The target was a PqqD family protein from Bacillota: MEIIKRYCIKPNFVLRRIAGEYAIVPVDVESELTNAVMQPNETAAFIWQTFQQPMTEAEVVEKVKQEFDAPEEVIQNAVHRFVVESLKLRILEEKIK

The starting antibody Fv, with each chain numbered sequentially, was: VH: QVQLVQSGAEVKKPGSSVKVSCKASGGTLIHVAISWVRQAPGQGLEWMGWIIELFDATNYAQKFQGRVIITADESSNTAYMELNSLKSEDTAVYYCAKRVKRPRGSEDIPRRPYTPIWGQGTMVTVSS VL: DIVLTQTPLSLPVSLGDQASISCRSSQSVVDDDGDSSLHWYLQKPGQSPKLLIYKVPNRASGVPDRFSGSGSGTDFTLKISRVEAEDLGVYFCSQINSNLEWTFGAGTKLELK

Predicted complex (target, then binder):
């Protein structure tokens, strides 16, 4: 018996490009790299954007597979790592419904 | 339009190492697997491994595990294959290759066409 | 591990002949989309492999229609309806699995009698 969890990016974070780098910054501070809670690469930025709607890890994996040419296990690991790190950083939240 | 240009031929002694470069022009190489394949004179093709830099992922064929290191550098748009502890049987032409995916969102048949682009090859000769 | 077995290893022909080359896979090469992930290359001396057929039976861009690929599952055939001088060289079947690992047949040398 497994519970399928859904996640969504919290509304108080935005993704910015600062000096050519991606940065996830809280909305209530200046958009500077020193204020970033995470500096994702292109893949992590895409995963972040996909989690703008409530999504399961499996649903996000399917979106990443459509965008990037990589083995499914590589994509699964990348999505899972993003979820784990983003929960620790309190950027991502689990949705009950 | 996309080209893969490899470094020049090398002559090496047994026990040494070689590092072959593969530079992409007309497209970026970090978004797809960059694969390395070799061919000894008069022999067939042999897959060595790949890198997908965007995912920090590598995969090496068992035969080369422990001797091959595949890396990539986004700033120079270049992939590298290093082979250590060279032996005479490592004499071969070394190729890099990538797949070119069709643009997303188009209705295509077949759905996911496979269209590889190969580098020109780098001859590595290992002799005493 | 997938093994691709090509037959024959050498195929002597006269210009204008029909040629037929077989590739047998030790396992099914059907991919996630239900397509056969079996490809054919021609390699001429001193050149990189050139794609002829991808995901059998699809012909690559610019490849003459005298080349055709057929088969499914584990048994595949490349046919050349009328061999021309530019068709001489070594033909390889290949596949790429879901982990992007490449496998090649040993090759078939198409050469003049």
């Amino acid at each position: 018996m497994e519970i399928i969890k859904r996640y969504c990016i919290k509304p108080n974070f935005v993704l910015r490009r600062i000096a050519g780098e991606y940065a996830i910054v809280p909305v209530d501070v200046e958009s500077e790299l020193t204020n970033a809670v995470m500096q994702p690469n292109e893949t992590a930025a895409f995963i972040w954007q996909t989690f703008q709607q409530p999504m399961t890890e499996a649903e996000v994996v399917e979106k990443v597979k459509q965008e990037f040419d990589a083995p499914e296990e590589v994509i699964q690991n990348a999505v899972h790592r993003f979820v784990v790190e983003s929960l620790k950083l309190r950027i991502l939240e689990e949705k009950i419904k | 339009q996309v080209q893969l240009v490899q470094s020049g031929a090398e002559v090496k002694k047994p026990g040494s190492s070689v590092k072959v470069s593969c530079k992409a022009s007309g497209g970026t190489l970090i978004h797809v697997a960059i694969s390395w394949v070799r061919q000894a004179p008069g022999q067939g093709l042999e897959w060595m491994g790949w890198i997908i830099e965007l995912f920090d992922a590598t995969n090496y064929a068992q035969k080369f595990q422990g001797r091959v290191i595949i890396t990539a550098d986004e700033s120079s748009n270049t992939a590298y294959m290093e082979l250590n502890s060279l032996k005479s049987e490592d004499t071969a032409v070394y190729y890099c290759a990538k797949r070119v995916k069709r643009p997303r969102g188009s209705e295509d048949i077949p759905r996911r066409p496979y269209t590889p682009i190969w580098g020109q090859g780098t001859m590595v000769t290992v002799s005493s | 591990d997938i093994v691709l077995t090509q037959t024959p290893l050498s195929l002597p022909v006269s210009l204008g002949d029909q040629a037929s080359i077989s590739c047998r896979s030790s396992q099914s090469v059907v991919d996630d989309d239900g397509d056969s992930s079996l490809h054919w290359y021609l390699q001429k001396p001193g050149q990189s492999p050139k794609l002829l057929i991808y995901k059998v039976p699809n012909r690559a861009s610019g490849v003459p229609d005298r080349f055709s690929g057929s088969g499914s599952g584990t048994d595949f055939t490349l046919k050349i309806s009328r061999v021309e001088a530019e068709d001489l060289g070594v033909y390889f079947c290949s596949q790429i699995n879901s982990n992007l690992e490449w496998t090649f047949g040993a090759g078939t040398k198409l050469e003049l009698k």

None of these antibodies was made or tested; their structures and binding effects are all computed predictions.

## Design 1

We begin with heavy-chain V32T and F55N; relative to the starting antibody, our first baseline, predicted binding deteriorated sharply. Heavy-chain Val32 had only grazed the target's Asp69. Phe55, in CDR-H2, had nestled among the target's Thr43, Val64, Phe68, Ala70, Val74, Ile75 and Ala78, a largely hydrophobic pocket. The variant could not be placed reliably. A small, polar asparagine probably suited that pocket poorly, although the two substitutions were not separated.

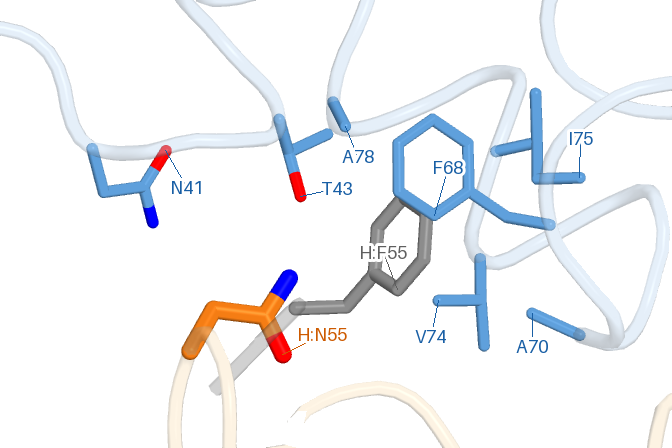
Heavy-chain F55N overlaid on the earlier pose, with the old side chain gray, the new one orange, and target residues including Phe68, Val74 and Ile75 blue. These views use one predicted model apiece and draw its polar contacts as dashes; the text goes by what most predictions agree on, which may be fewer bonds.

## Design 2

Heavy-chain L54P with light-chain L100K left the antibody an about equally good binder in the prediction. In CDR-H2, proline kept Leu54's backbone hydrogen bonds to the target's Asn41 and Thr43 but gave up its packing against Glu42 and Phe68. In CDR-L3, lysine still touched the target's Pro71, reached Asp69 and Ala70, and formed a salt bridge with Asp69. Gains and losses may have cancelled, and the baseline stayed.

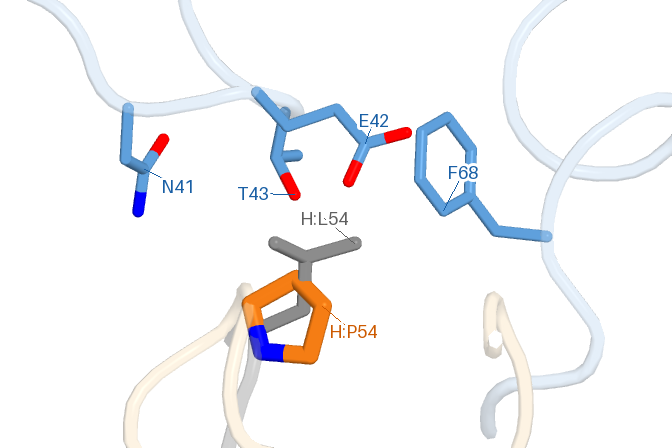
Heavy-chain L54P beside the target's Asn41, Glu42, Thr43 and Phe68.

## Design 3

If the antibody took on heavy-chain W50D, its engagement with the target was expected to be severely impaired. Trp50, in CDR-H2, had rested against the target's Pro71, and with aspartate there, no dependable pose emerged. Aromatic faces pair well with proline rings, and a short, charged side chain presumably could not replace that surface.

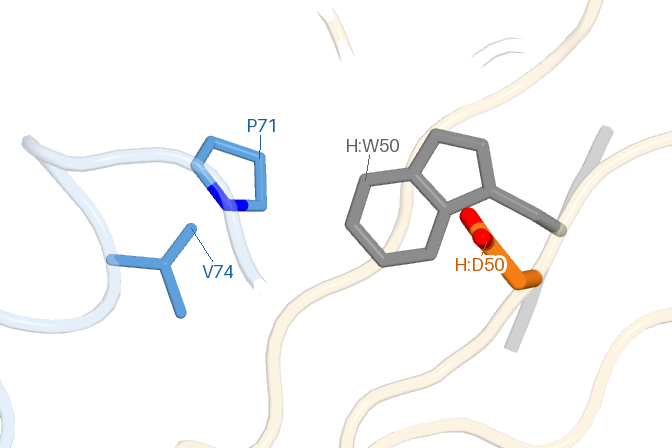
Heavy-chain W50D near the target's Pro71 and Val74.

## Design 4

Next came heavy-chain H31K and W50F; against the baseline, computed binding fell steeply. His31, in CDR-H1, had hydrogen-bonded to the target's Glu42, while heavy-chain Trp50 covered the target's Pro71. Lysine near a glutamate sounds reasonable, as does one aromatic for another, yet the arrangement of the complex became uncertain. Either substitution, or both, could have been responsible.

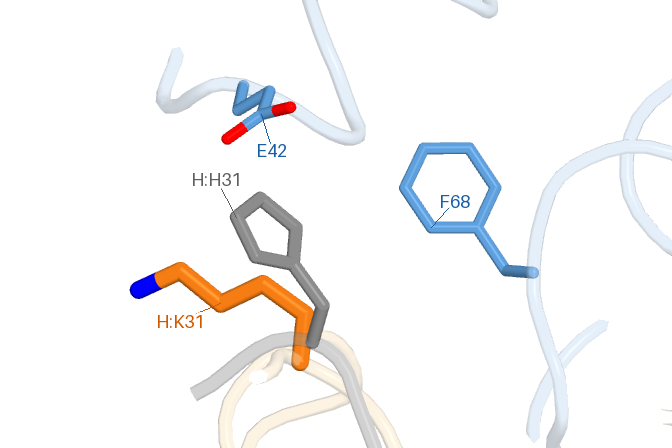
Heavy-chain H31K overlaid on the earlier pose, beside the target's Glu42 and Phe68.

## Design 5

Heavy-chain L54S made the antibody a stronger predicted binder, and this became the baseline. Serine dropped leucine's packing against the target's Glu42 and Phe68, kept the backbone hydrogen bond to Asn41, and now bonded to Thr43 through its side chain. Heavy-chain His31 picked up contact with the target's Phe68, while heavy-chain Lys101 lost touch with Asp69. A small hydroxyl group seems to have suited this polar rim of the pocket.

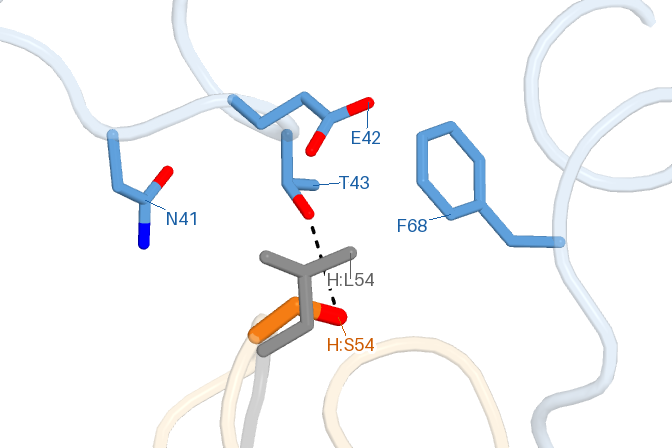
Heavy-chain L54S with the target's Asn41, Glu42, Thr43 and Phe68.

## Design 6

With heavy-chain P103K and I109R, engagement was predicted to be enhanced, and both were carried forward. Neither CDR-H3 position touched the target consistently before or after, so the contacts did not explain the gain. Extra positive charge might have complemented this acidic site, or losing proline might have freed the loop, but neither substitution could be credited alone.

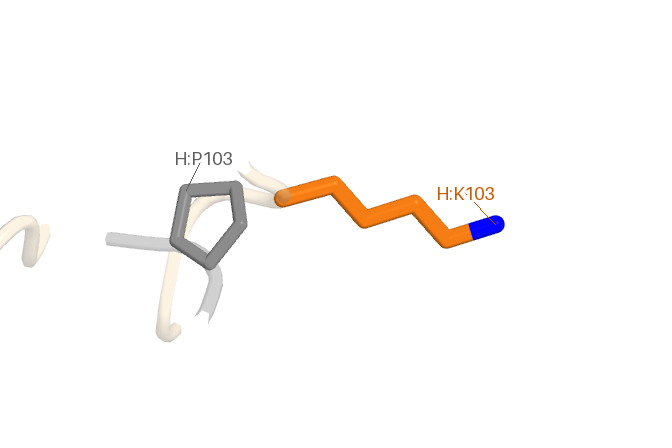
Heavy-chain P103K, with no target residue near enough to be drawn.

## Design 7

For heavy-chain S54T and A57W, modelled binding dropped far below the baseline. Ser54 had bonded to the target's Asn41 and Thr43, and heavy-chain Ala57 had sat against the target's Val74. The variant had no trustworthy pose. Tryptophan may have been too bulky for alanine's place, or threonine's extra methyl group may have crowded the rim.

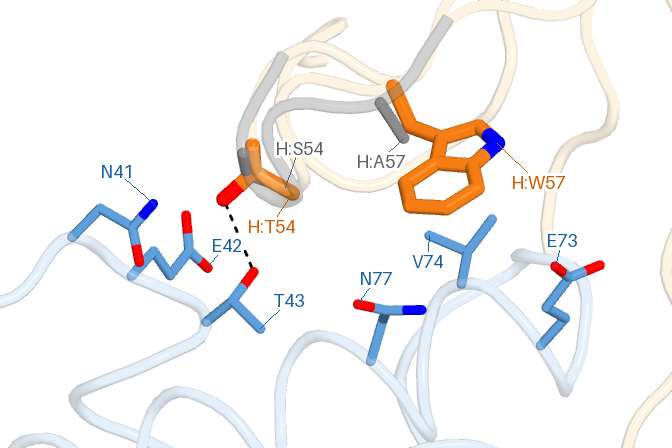
Heavy-chain S54T and A57W among target residues including Asn41, Thr43, Glu73 and Val74.

## Design 8

Heavy-chain F55E left a much weaker predicted binder. In this baseline, Phe55 filled the pocket and bonded through its backbone to the target's Arg81. Glutamate made a salt bridge with Arg81 and a hydrogen bond with Thr43, but packed only against Val74, and heavy-chain Ser54 lost its bond to Thr43. Here position 55 changed alone, and the new polar contacts apparently could not repay the lost hydrophobic burial.

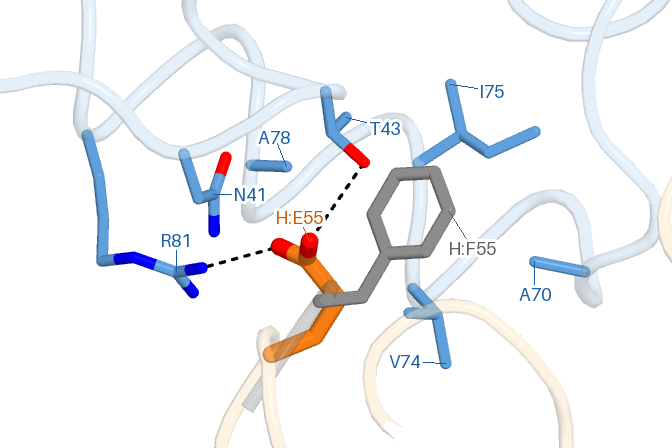
Heavy-chain F55E among target residues including Thr43, Val74 and Arg81.

## Design 9

If the antibody carried heavy-chain A33I and F55Y, its engagement was expected to suffer badly. Ala33, in CDR-H1, had merely brushed the target's Asp69, while Phe55 occupied the pocket. No reliable complex was found afterward. Tyrosine keeps the ring but adds a hydroxyl that may have been costly to bury, though the larger isoleucine could also have disturbed the fit.

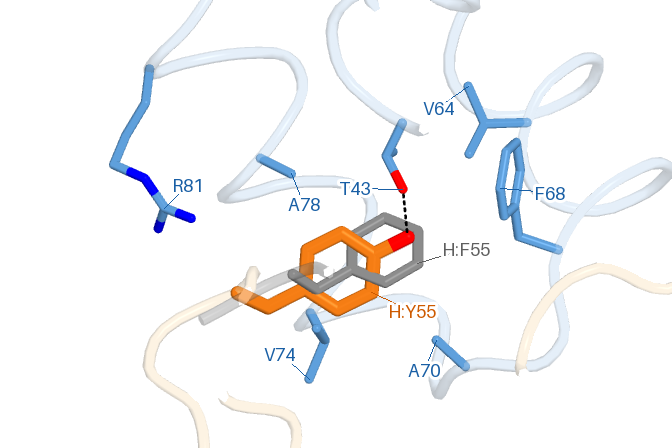
Heavy-chain F55Y among target residues including Val64, Phe68 and Ala78.

## Design 10

Then came heavy-chain K101V and light-chain D33Y; relative to the baseline, predicted binding improved, and both were kept. In CDR-H3, Lys101 had lacked a lasting contact, whereas Val101 made a backbone-to-backbone hydrogen bond with the target's Asp69. Light-chain position 33, in CDR-L1, had no stable contact in either form.

The pose also shifted. Heavy-chain Ile30 met the target's Glu42, and heavy-chain His31 bonded to Thr43, which Ser54 now held through its backbone instead of its hydroxyl. Heavy-chain Ile52 and Phe55 both lost contact with the target's Ala70. The benefit may have come from this reseating, which either substitution could have caused.

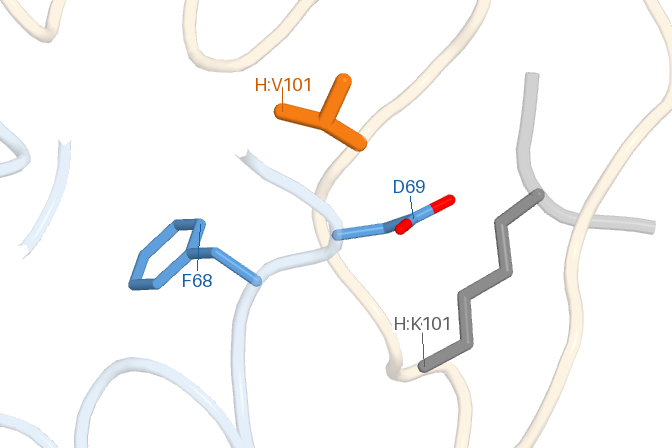
Heavy-chain K101V near the target's Phe68 and Asp69, with the old antibody overlaid on the new pose.

## Design 11

Heavy-chain H31N with light-chain L100F left predicted binding about as good as before, and neither was adopted. Asparagine traded His31's packing against the target's Glu42 and Phe68, and its bonds to Thr43, for a hydrogen bond to Glu42, which also gained a salt bridge from heavy-chain Arg102. Light-chain Phe100 spread beyond the target's Pro71 to Asp69 and Ala70. The rearranged contacts brought no evident advantage.

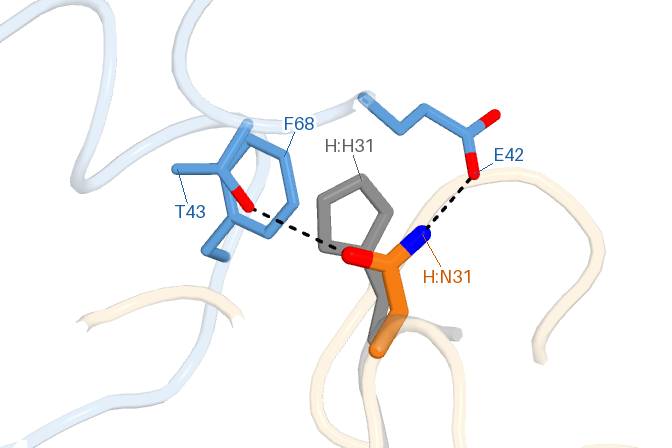
Heavy-chain H31N beside the target's Glu42, Thr43 and Phe68.

## Design 12

With light-chain L100V, engagement was predicted to be greatly impaired. Leucine had leaned on the target's Pro71, but valine made no persistent contact. Heavy-chain Ser54 and Phe55 regained contacts with the target's Thr43 and Ala70, respectively, without making up the loss. Valine is hydrophobic too, so the likely problem was its shorter reach.

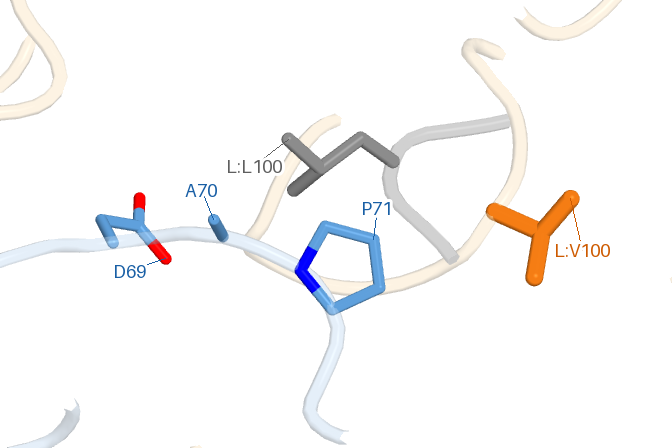
Light-chain L100V near the target's Asp69, Ala70 and Pro71.

## Design 13

For heavy-chain S54R and K103G, computed binding deteriorated sharply from the baseline. Ser54's backbone had bonded to the target's Asn41 and Thr43. Heavy-chain Lys103 by now lay along the target's Glu67, Phe68 and Asp69, with hydrogen bonds to the backbones of Lys65 and Glu67. The variant's placement was uncertain. Arginine may have overfilled the rim, and glycine may have removed packing and loosened CDR-H3, but their effects could not be separated.

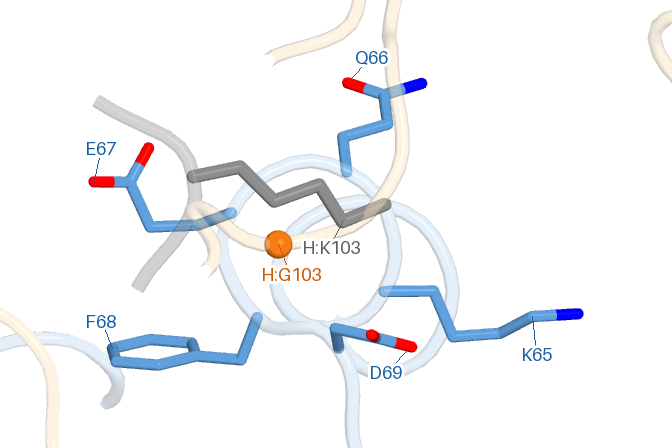
Heavy-chain K103G overlaid on the earlier pose, along the target's Lys65 through Asp69.

## Design 14

Heavy-chain F55Y with light-chain N99Q made the antibody a far weaker binder in the prediction. Asn99, in CDR-L3, had only skimmed the target's Pro71, whereas heavy-chain Phe55 sat in the pocket, and no convincing pose remained. Tyrosine had now fared badly with different companions. That strengthened the suspicion that the pocket disfavored its hydroxyl, without isolating the cause.

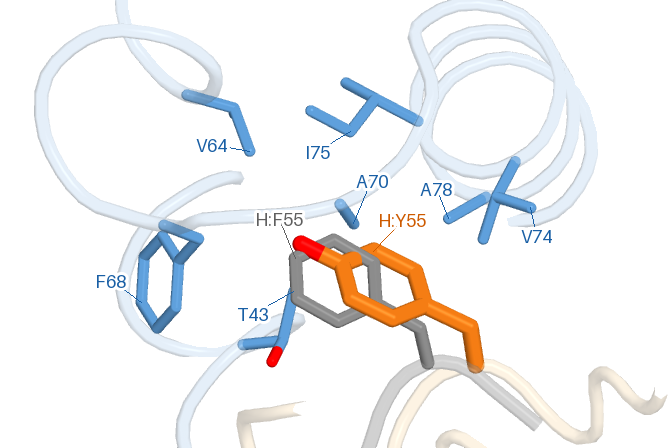
Heavy-chain F55Y among target residues including Val64, Phe68 and Ile75.

## Design 15

If the antibody took on light-chain L100F alone, its engagement was expected to be roughly preserved. Phenylalanine kept leucine's contact with the target's Pro71 and added Ala70. Set beside valine, this suggested that reaching Pro71 mattered and further bulk added little. Leucine stayed in the baseline.

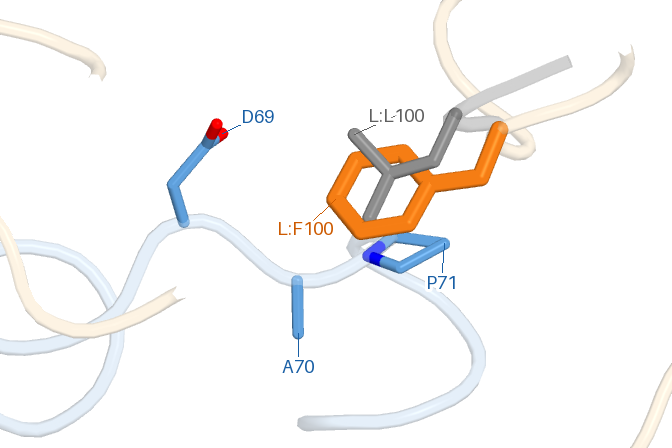
Light-chain L100F beside the target's Asp69, Ala70 and Pro71.

## Design 16

Next were light-chain D32S and L100F; relative to the baseline, modelled binding was essentially unchanged, and neither was kept. Phe100 again covered the target's Ala70 as well as Pro71. Position 32, in CDR-L1, had no regular contact as aspartate or serine, so its charge seemed to matter little.

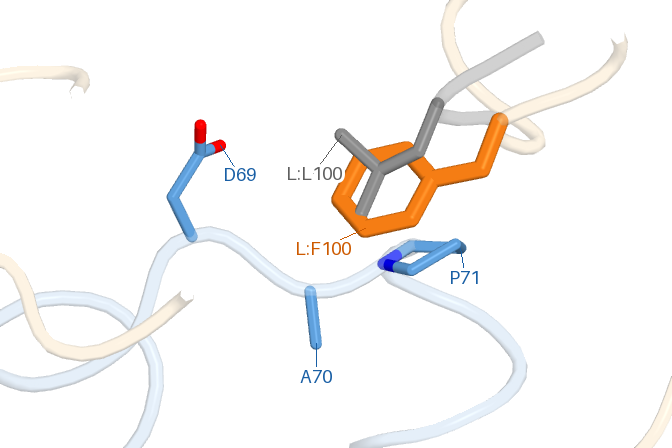
Light-chain L100F with the target's Asp69, Ala70 and Pro71.

## Design 17

Heavy-chain F55I and R102Y left a much weaker predicted binder. Phe55 had filled the pocket, and Arg102, in CDR-H3, had lain against the target's Glu67 and Phe68, forming a salt bridge with Glu67. The variant could not be positioned with confidence. Isoleucine lacks the ring's size and flat shape, and tyrosine lacks arginine's charge; either loss could have mattered.

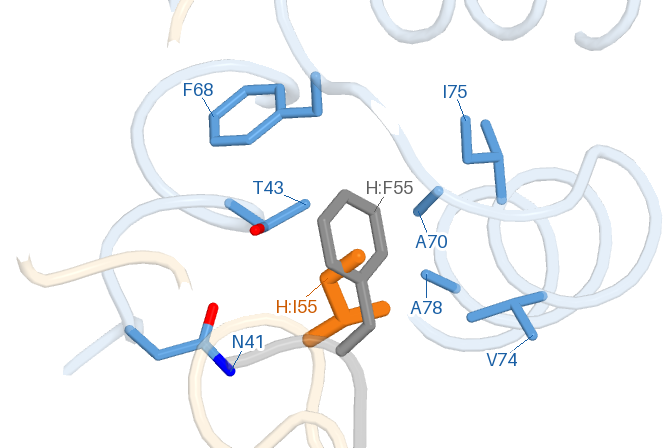
Heavy-chain F55I among target residues including Phe68, Val74 and Ile75.

## Design 18

With heavy-chain H31N alone, engagement was predicted to hold about steady, and the baseline stayed. Asparagine again replaced histidine's contacts with the target's Glu42, Thr43 and Phe68 by a hydrogen bond to Glu42. Heavy-chain Ser54 gained a side-chain bond to Thr43, and heavy-chain Arg102 a salt bridge with Glu42, so other residues plausibly compensated.

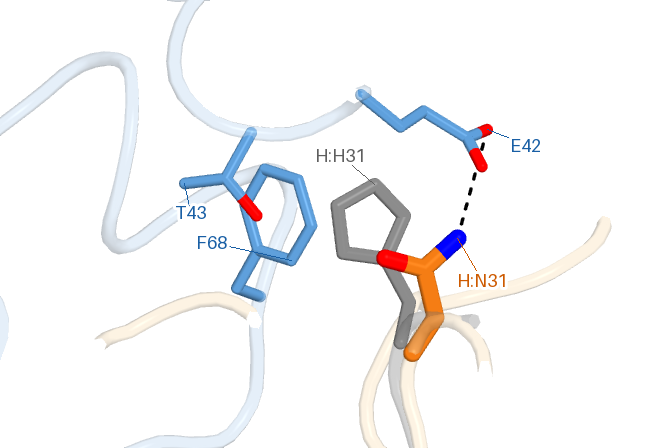
Heavy-chain H31N near the target's Glu42, Thr43 and Phe68.

## What the predictions favored

Design 10 was the best overall, with far better predicted binding than the start. It carried heavy-chain L54S, K101V, P103K and I109R, plus light-chain D33Y: VH: QVQLVQSGAEVKKPGSSVKVSCKASGGTLIHVAISWVRQAPGQGLEWMGWIIESFDATNYAQKFQGRVIITADESSNTAYMELNSLKSEDTAVYYCAKRVVRKRGSEDRPRRPYTPIWGQGTMVTVSS VL: DIVLTQTPLSLPVSLGDQASISCRSSQSVVDDYGDSSLHWYLQKPGQSPKLLIYKVPNRASGVPDRFSGSGSGTDFTLKISRVEAEDLGVYFCSQINSNLEWTFGAGTKLELK

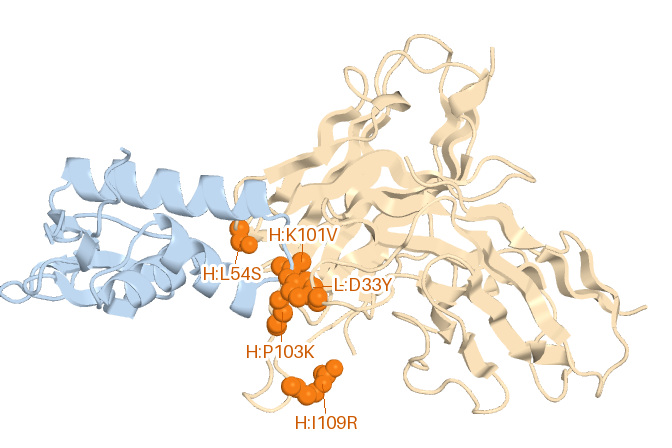
The final complex, with the target pale blue, the antibody pale orange, and side chains that differ from the start as orange spheres.

So what did this target want? The predictions favored phenylalanine at heavy-chain 55, in the pocket lined by the target's Val64, Phe68, Val74, Ile75 and Ala78. They also favored covering the target's Pro71 with heavy-chain Trp50 and a sufficiently long side chain, such as leucine or phenylalanine, at light-chain 100.

At the polar rim, the target's Asn41 to Thr43, they preferred serine over leucine at heavy-chain 54 and accepted histidine or asparagine at heavy-chain 31. The best design met the target's acidic Glu67 and Asp69 with a basic CDR-H3, using salt bridges from Arg99 and Arg102 and backbone hydrogen bonds from Val101 and Lys103. Heavy-chain Asp56 paired with the target's Arg81.

The clearest things to avoid were acidic replacements at heavy-chain 50 or 55 and a short valine at light-chain 100. Asparagine, tyrosine or isoleucine at heavy-chain 55, bulky residues at 54 or 57, and loss of the basic side chains at 102 or 103 also looked unfavorable, though that evidence came only from paired substitutions.